# A minibinder for a bacterial polymerase/histidinol phosphatase N-terminal domain-containing protein

The target protein had this sequence: MIRMDLHTHSKFSDGTDLPEVLVEAGIDVCLTSIAITDHVRADSDWVWHYIDYMEEVREYYGDRIRVLSGVEAKVVDFNGTLDMPEGVEDFVDIVLSAVHRVPKEDGGFLTDDEIASDGERALNLWARAVVGAIKNPSVAVIAHPGLIMKNHGIEITEEVAEKVAKAAGGEAVAFEYNVGWGVPKGCLLNGLMRHGVSFTVGSDAHSADELREVWGDGGAGGNIPDEIINRLVIL

The starting minibinder, 74 residues long, had this one: DDDDDDDRSRNQDQIALKILLRLEARERGGRVHFYRDDDGDRHYVFYRGDRSIHYLFSDYTSDLLDELRDFLDR

The predicted pose of the binder on its target:
Amino acid sequence: MIRMDLHTHSKFSDGTDLPEVLVEAGIDVCLTSIAITDHVRADSDWVWHYIDYMEEVREYYGDRIRVLSGVEAKVVDFNGTLDMPEGVEDFVDIVLSAVHRVPKEDGGFLTDDEIASDGERALNLWARAVVGAIKNPSVAVIAHPGLIMKNHGIEITEEVAEKVAKAAGGEAVAFEYNVGWGVPKGCLLNGLMRHGVSFTVGSDAHSADELREVWGDGGAGGNIPDEIINRLVIL
Amino acid sequence: DDDDDDDRSRNQDQIALKILLRLEARERGGRVHFYRDDDGDRHYVFYRGDRSIHYLFSDYTSDLLDELRDFLDR
């Protein structure tokens, strides 16, 4: 059975454990693959050391588990531009894109007040940002799709879900099923399935203890919907 | 409401190929760059040192892994 966790965070960004401690936890819970995908920004100069570090981690553990290096980068516009160091996408195995904030038409991001005052606008701009990321060939995975809408209490409508899913069906990009947050769900999940989109699984774990909880007995890793399991990317 | 078998398999293969191309290149001292031009066409560029080779592909295929391996060999 495929057991993947392609979304974890180490001490290189905001996690609490070194990459090898996360990898050892993944081995302990019988993952077949793990990706270390720390948050980056354009000025994250440490990423070049992270890349070298992960080469050694993969060499040491590669006989026991597939270890991937990666980054999680924020989408900053509607053209798929990512907030990450120039060229880094060529030196990691996997690029996760995330709409952590909703871009505006004239630049910048919506504030919480702007989202609260016009949820329909926020939803449509979110969808445009996601479609931009879908079309960026450097992106392998759309991370925790719809989490920002869920956090603001905004439902993804059938019309918006269809727009996103149709765009995804035409591109070589997976959507992450985030086991911690249970996204995507509802209309978005249904639309992605209709358009033949494949999935990865990610915990968004920030520690080895959290990773063990997700994948351990009774953890959220045991609750992945069968329709997602049947459409996982196979490495 | 069942998905087409061919669509699922092609999408899975294309995404896996994107990841594996990057991984294989790094392991062998090269790199791969993906981009979309102004016309929407997909480009794959393999690098080794000062050498490069360009491909224009409409779909991802396992042939690209073989091409990468050949390019990285001396």

The site centred on a hydrophobic patch formed by the target's Ile94, Ala140, Ala172 to Ala174, Val233 and Leu235, bordered by the acidic Asp90, Asp93 and Glu171. The binder laid its first helix across the patch and met the acids with arginines. Every structure and binding outcome described here came from computation, not measurement.

Each trial altered the parent sequence, meaning the best design up to that point, and was compared with it. Substituted residues always belong to the binder.

## The ends of the binder's first helix

Trial 1 put glutamate in place of Asp3, a loop residue with no lasting hold on the target. The substitution was predicted to be harmless, and the parent sequence stayed. Glutamate found no partner either, so its extra length probably mattered little.

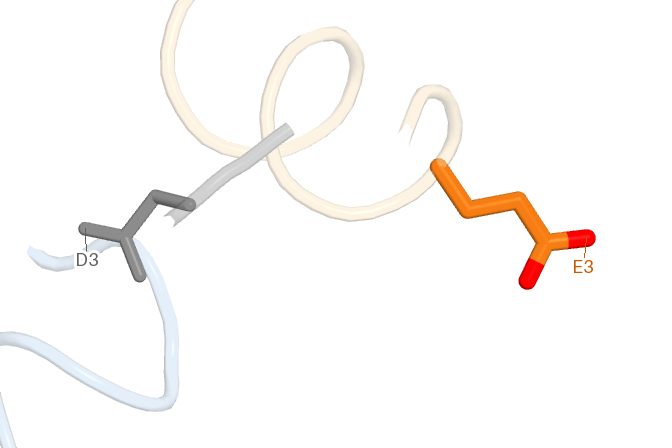
Glutamate (orange) in place of Asp3 (gray, old binder overlaid on the new pose), with no target residue (otherwise blue) near enough to draw. Here and below, any dashes link polar atoms that lie close in one sampled model; the text goes by what most predictions agree on, which may be fewer bonds.

Trial 2 put glycine in place of Arg8, which lay against the target's Arg231 despite their shared positive charge. The modelled interaction was essentially unchanged, and glycine was not kept. Its backbone hydrogen-bonded to the target's Ser198. Lost packing may have been balanced by that bond and by relief from repulsion.

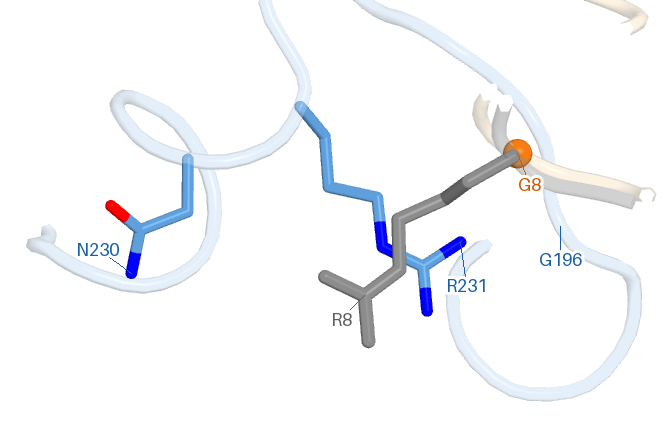
Glycine in place of Arg8, with the target's Gly196, Asn230 and Arg231.

At the helix's other end, trial 3 put proline in place of Arg26, which touched the target's Phe91 and formed a salt bridge with Asp93, close to the positive Arg58. This was predicted to be severely damaging. Proline made no stable contact and, lacking a backbone amide hydrogen, may also have distorted the helix. It was discarded.

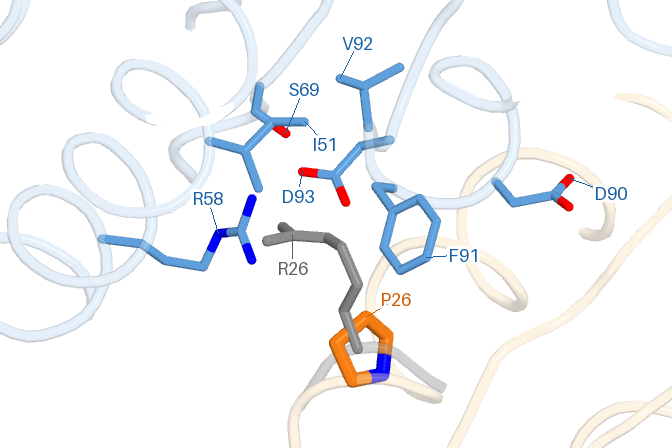
Proline in place of Arg26, with the target's Arg58, Asp90, Phe91 and Asp93.

## The hydrophobic patch and its edge

Trial 4 put phenylalanine in place of both Gln12, which hydrogen-bonded to the backbone of the target's Leu232, and Tyr60, which rested on the target's Ala172. The pair was predicted to be tolerated but was not adopted. Phe60 still reached Ala172, while Phe12 had no regular partner and the binder's Asn11 lost a hydrogen bond to the target's Ser198. Those polar links seemed dispensable here.

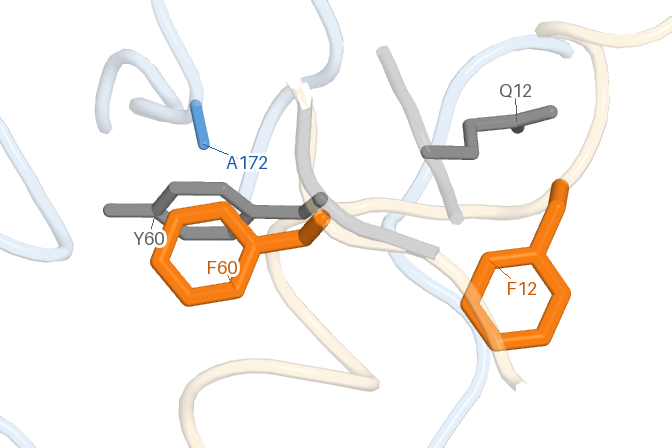
Phenylalanine in place of Gln12 and Tyr60, old binder overlaid, with the target's Ala172.

Trial 5 put valine in place of Ile15, a helix residue nestled against the target's Ala172, Val173, Ala174 and Val233. The design was predicted to bind better and became the parent sequence. Valine kept the same neighbours, while the binder's Asn11 gained contact with the target's Val197, and Gln12 with the target's Ser198 and Arg231. Removing one carbon may have let the helix settle closer.

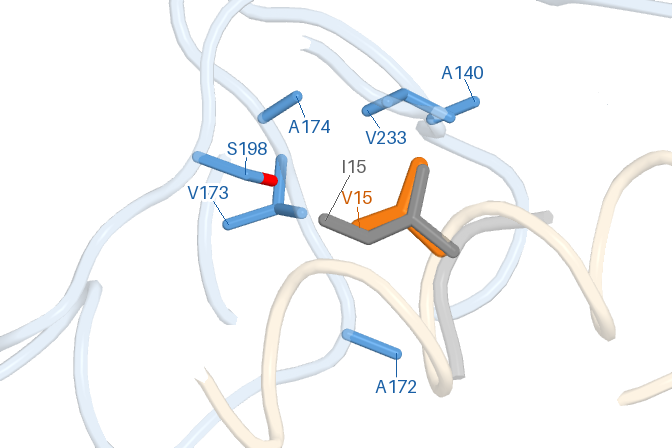
Valine in place of Ile15, with the target's Ala172, Val173, Ala174 and Val233.

Trial 6 put proline in place of Asp7, which sat early in the helix without engaging the target. Predicted binding hardly moved, so the parent sequence stood. Proline only grazed the target's Gly196, and it was probably accommodated because a helix's first turn does not need its amide hydrogens for helical bonds.

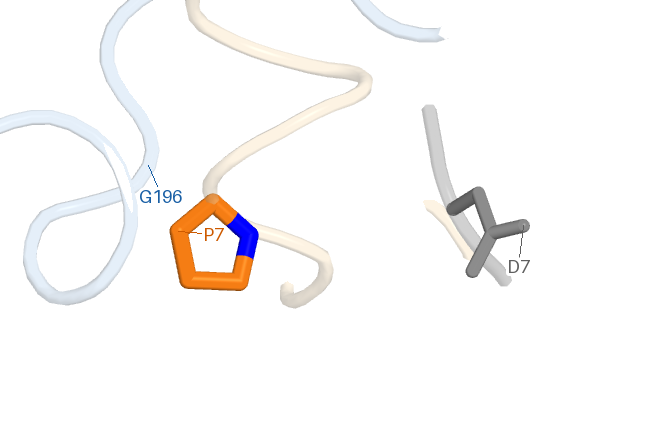
Proline in place of Asp7, old binder overlaid, with the target's Gly196.

## The acidic rim around the target's Asp90

Trial 7 combined alanine in place of Glu24, a helix residue with no consistent target partner, and lysine in place of His33, a first-strand residue that touched and hydrogen-bonded to the target's Asp90. The modelled interaction got weaker, and both were dropped. Lys33 formed a salt bridge with Asp90, Ala24 stayed uninvolved, and the binder's Lys18 lost its packing against the target's Ala172. These contacts did not clearly explain the decline, and neither substitution could be singled out.

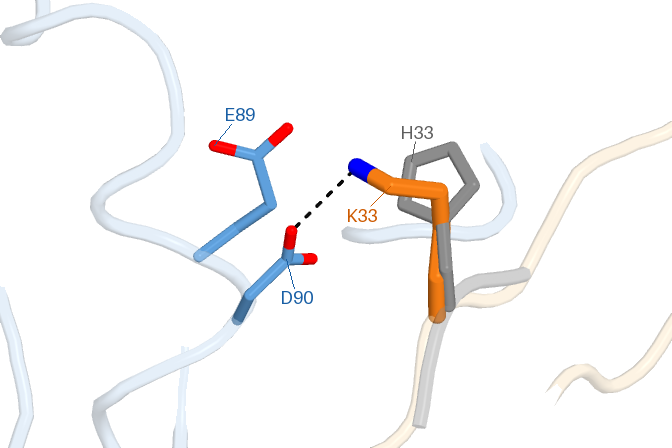
Lysine in place of His33, with the target's Glu89 and Asp90.

Trial 8 put valine in place of Leu23, which leaned from the helix onto the target's Arg58 and Asp93, and alanine in place of Val32, a strand residue that brushed the target's Asp90. Together they were predicted to be advantageous, and both entered the parent sequence. Val23 retained Asp93, and Ala32 skimmed the target's Glu89 and Asp90. The binder's Arg26, Arg31 and Arg36 gained packing against the target's Arg58, Asp90 and Lys135, respectively, although hydrogen bonds to its Ser138 and Phe91 backbones disappeared. Smaller side chains may have allowed a better seating, but the credit belonged to the pair.

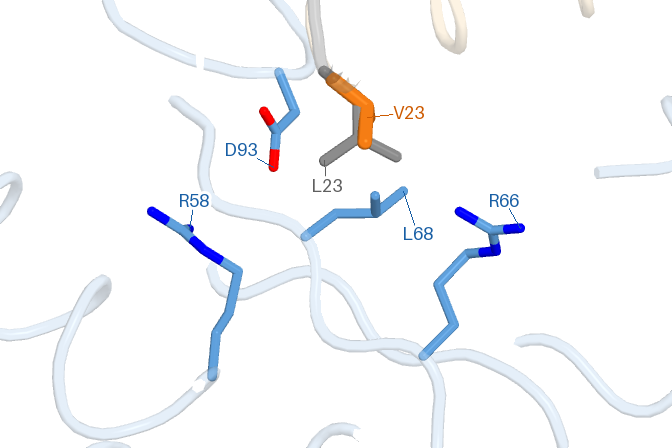
Valine in place of Leu23, with the target's Arg58, Arg66, Leu68 and Asp93.

## The centre of the site and its flanks

Trial 9 put phenylalanine in place of Ile19, which pointed from mid-helix into the target's Ile94, Ala140 and Leu235. It was predicted to impair binding greatly and was rejected. The ring kept those partners and added Val233, but the binder's Arg8 and Gln12 lost contact with the target's Arg231, and Gln12 lost its bond to the target's Leu232. The extra bulk probably levered the helix out of position.

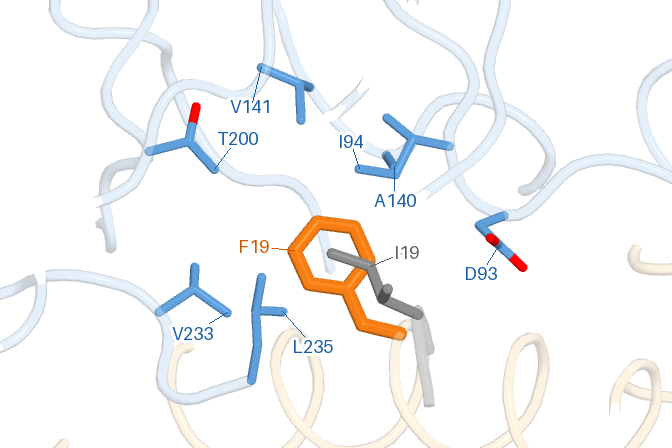
Phenylalanine in place of Ile19, with the target's Ile94, Ala140, Val233 and Leu235.

Trial 10 put valine in place of Arg36 and leucine in place of Arg42. Both strand arginines touched the target's Pro137 and formed salt bridges with its Glu171, and Arg36 also bonded to the backbone of its Lys135. The combination was predicted to be harmful and was left behind. Val36 still met Pro137, whereas Leu42 scarcely reached the target's Pro137 and Ala172. Losing the charge pairing with Glu171 was a likely cause.

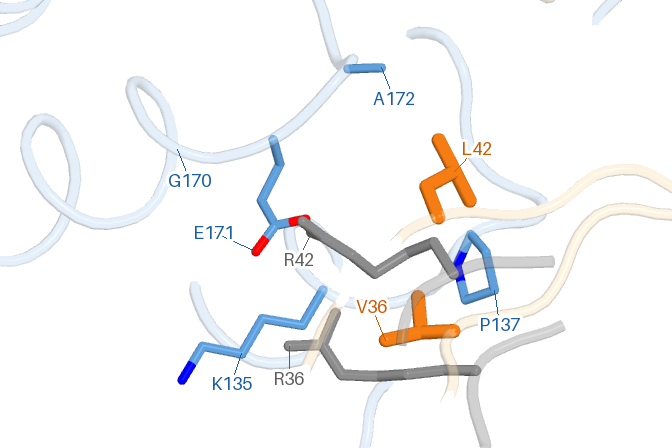
Valine in place of Arg36 and leucine in place of Arg42, with the target's Lys135, Pro137 and Glu171.

Trial 11 put phenylalanine in place of Leu20, a helix residue in glancing contact with the target's Arg66 and Leu235. This was predicted to be tolerated, and the parent sequence remained. The ring lay more fully against both, so there seemed to be room at this edge but little reward for filling it.

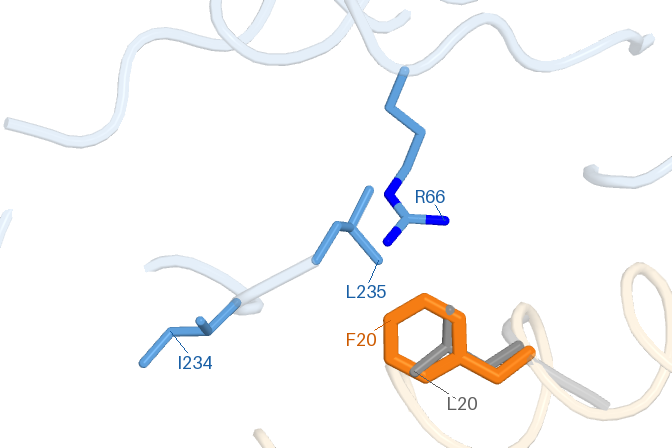
Phenylalanine in place of Leu20, with the target's Arg66, Ile234 and Leu235.

## The target's stretch from Asp90 to Asp93

Trial 12 put histidine in place of Arg26, which now lay against the target's Arg58 and paired with its Asp93. The modelled interaction held steady, and histidine was not retained. It hydrogen-bonded to the target's Asp93 and Asp90 backbone and touched its Phe91 and Val92. Unlike proline, it apparently offered enough to replace the salt bridge.

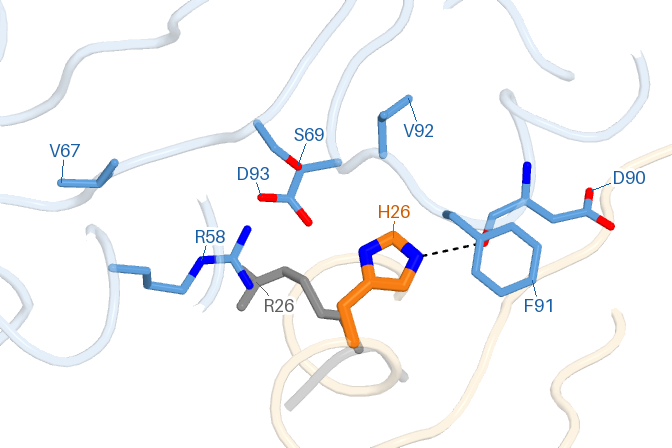
Histidine in place of Arg26, with the target's Asp90, Phe91, Val92 and Asp93.

Trial 13 combined glycine in place of Arg8 with histidine in place of Arg26, removing arginines that lay beside the target's Arg231 and Arg58. The pair was predicted to be harmless, and neither was carried forward. His26 made much the same contacts as before, and Gly8 just brushed the target's Gly196. Like-charge repulsion therefore did not seem to be a major limitation.

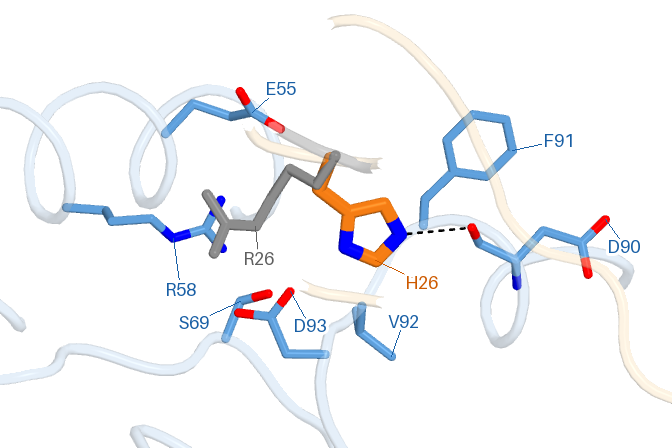
Histidine in place of Arg26, with the target's Glu55, Arg58, Asp90 and Asp93.

Trial 14 put histidine in place of Arg26 and lysine in place of His33, changing partners of the target's Asp93 and Asp90. The design was predicted to bind about as well as the parent sequence, which stayed. His26 again bonded to both acids, and Lys33 formed salt bridges with the target's Glu89 and Asp90, while the binder's Arg31 lost its bridge to Asp90. One charge pairing may simply have replaced another. Lysine here was thus not always accompanied by the decline seen in trial 7.

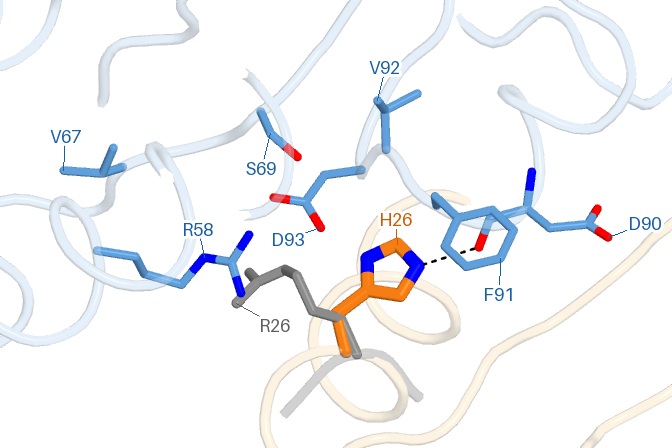
Histidine in place of Arg26, with the target's Arg58, Asp90, Phe91 and Asp93.

## The hydrophobic floor and the binder's first strand

Trial 15 put tryptophan in place of Ile19, seated among the target's Ile94, Ala140 and Leu235, and methionine in place of Tyr35, which lightly touched its Pro137. The modelled interaction got much weaker, and both were discarded. Met35 remained marginal, while Trp19 extended to the target's Leu6, Val141, Thr200 and Val233. The binder again lost contacts with the target's Arg231, and Val15 parted from the target's Ala174. The resemblance to trial 9 suggested crowding at position 19, though methionine could have contributed.

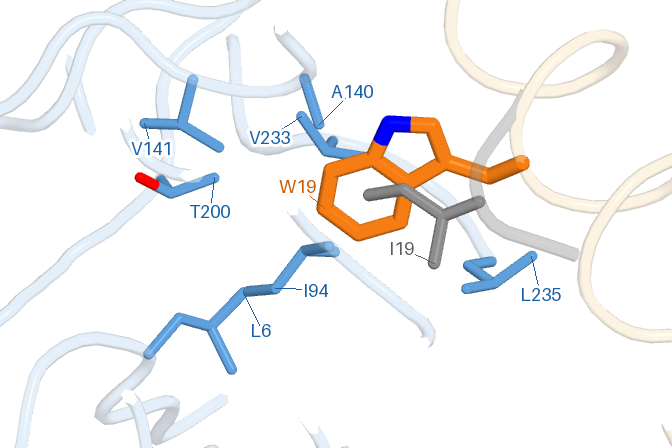
Tryptophan in place of Ile19, with the target's Leu6, Ile94, Val141, Thr200 and Leu235.

Trial 16 put proline in place of Arg31, which lay along the target's Asp90 and Phe91 and formed a salt bridge with the former. The variant was predicted to bind far worse and was set aside. Proline kept only the Phe91 contact. Since trial 14 had tolerated losing this salt bridge, albeit with Lys33 nearby, strand distortion may have mattered alongside the missing charge.

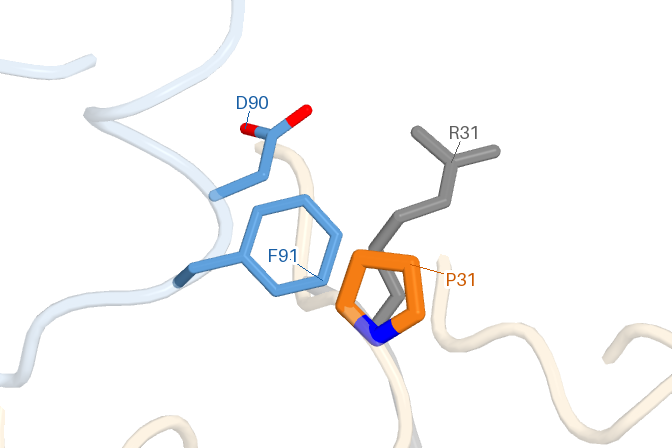
Proline in place of Arg31, with the target's Asp90 and Phe91.

## The interface as a whole

The best design came from trial 8, with valine in place of Ile15 and Leu23 and alanine in place of Val32. It was predicted to bind far better than the starting design, with a confidently modelled interface.

Its sequence was: DDDDDDDRSRNQDQVALKILLRVEARERGGRAHFYRDDDGDRHYVFYRGDRSIHYLFSDYTSDLLDELRDFLDR

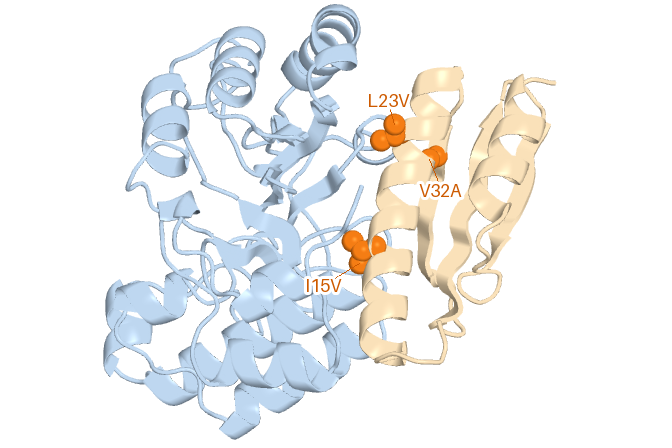
The final complex, with the target pale blue, the binder pale orange and side chains that differ from the start as orange spheres.

The predictions favored compact aliphatic side chains along the binder's helix: valine at 15, isoleucine at 19 and valine at 23, the last tested only together with alanine at 32. The binder's Asn11, Lys18 and Arg22 hydrogen-bonded to the target's backbone but were never varied.

Around that core, the predictions favored partners for the target's acids: arginine or histidine at 26 for Asp93, arginine at 31 for Asp90, and the arginine pair at 36 and 42 for Glu171. They argued against aromatic bulk at 19, proline at 26 or 31, and making 36 and 42 both hydrophobic.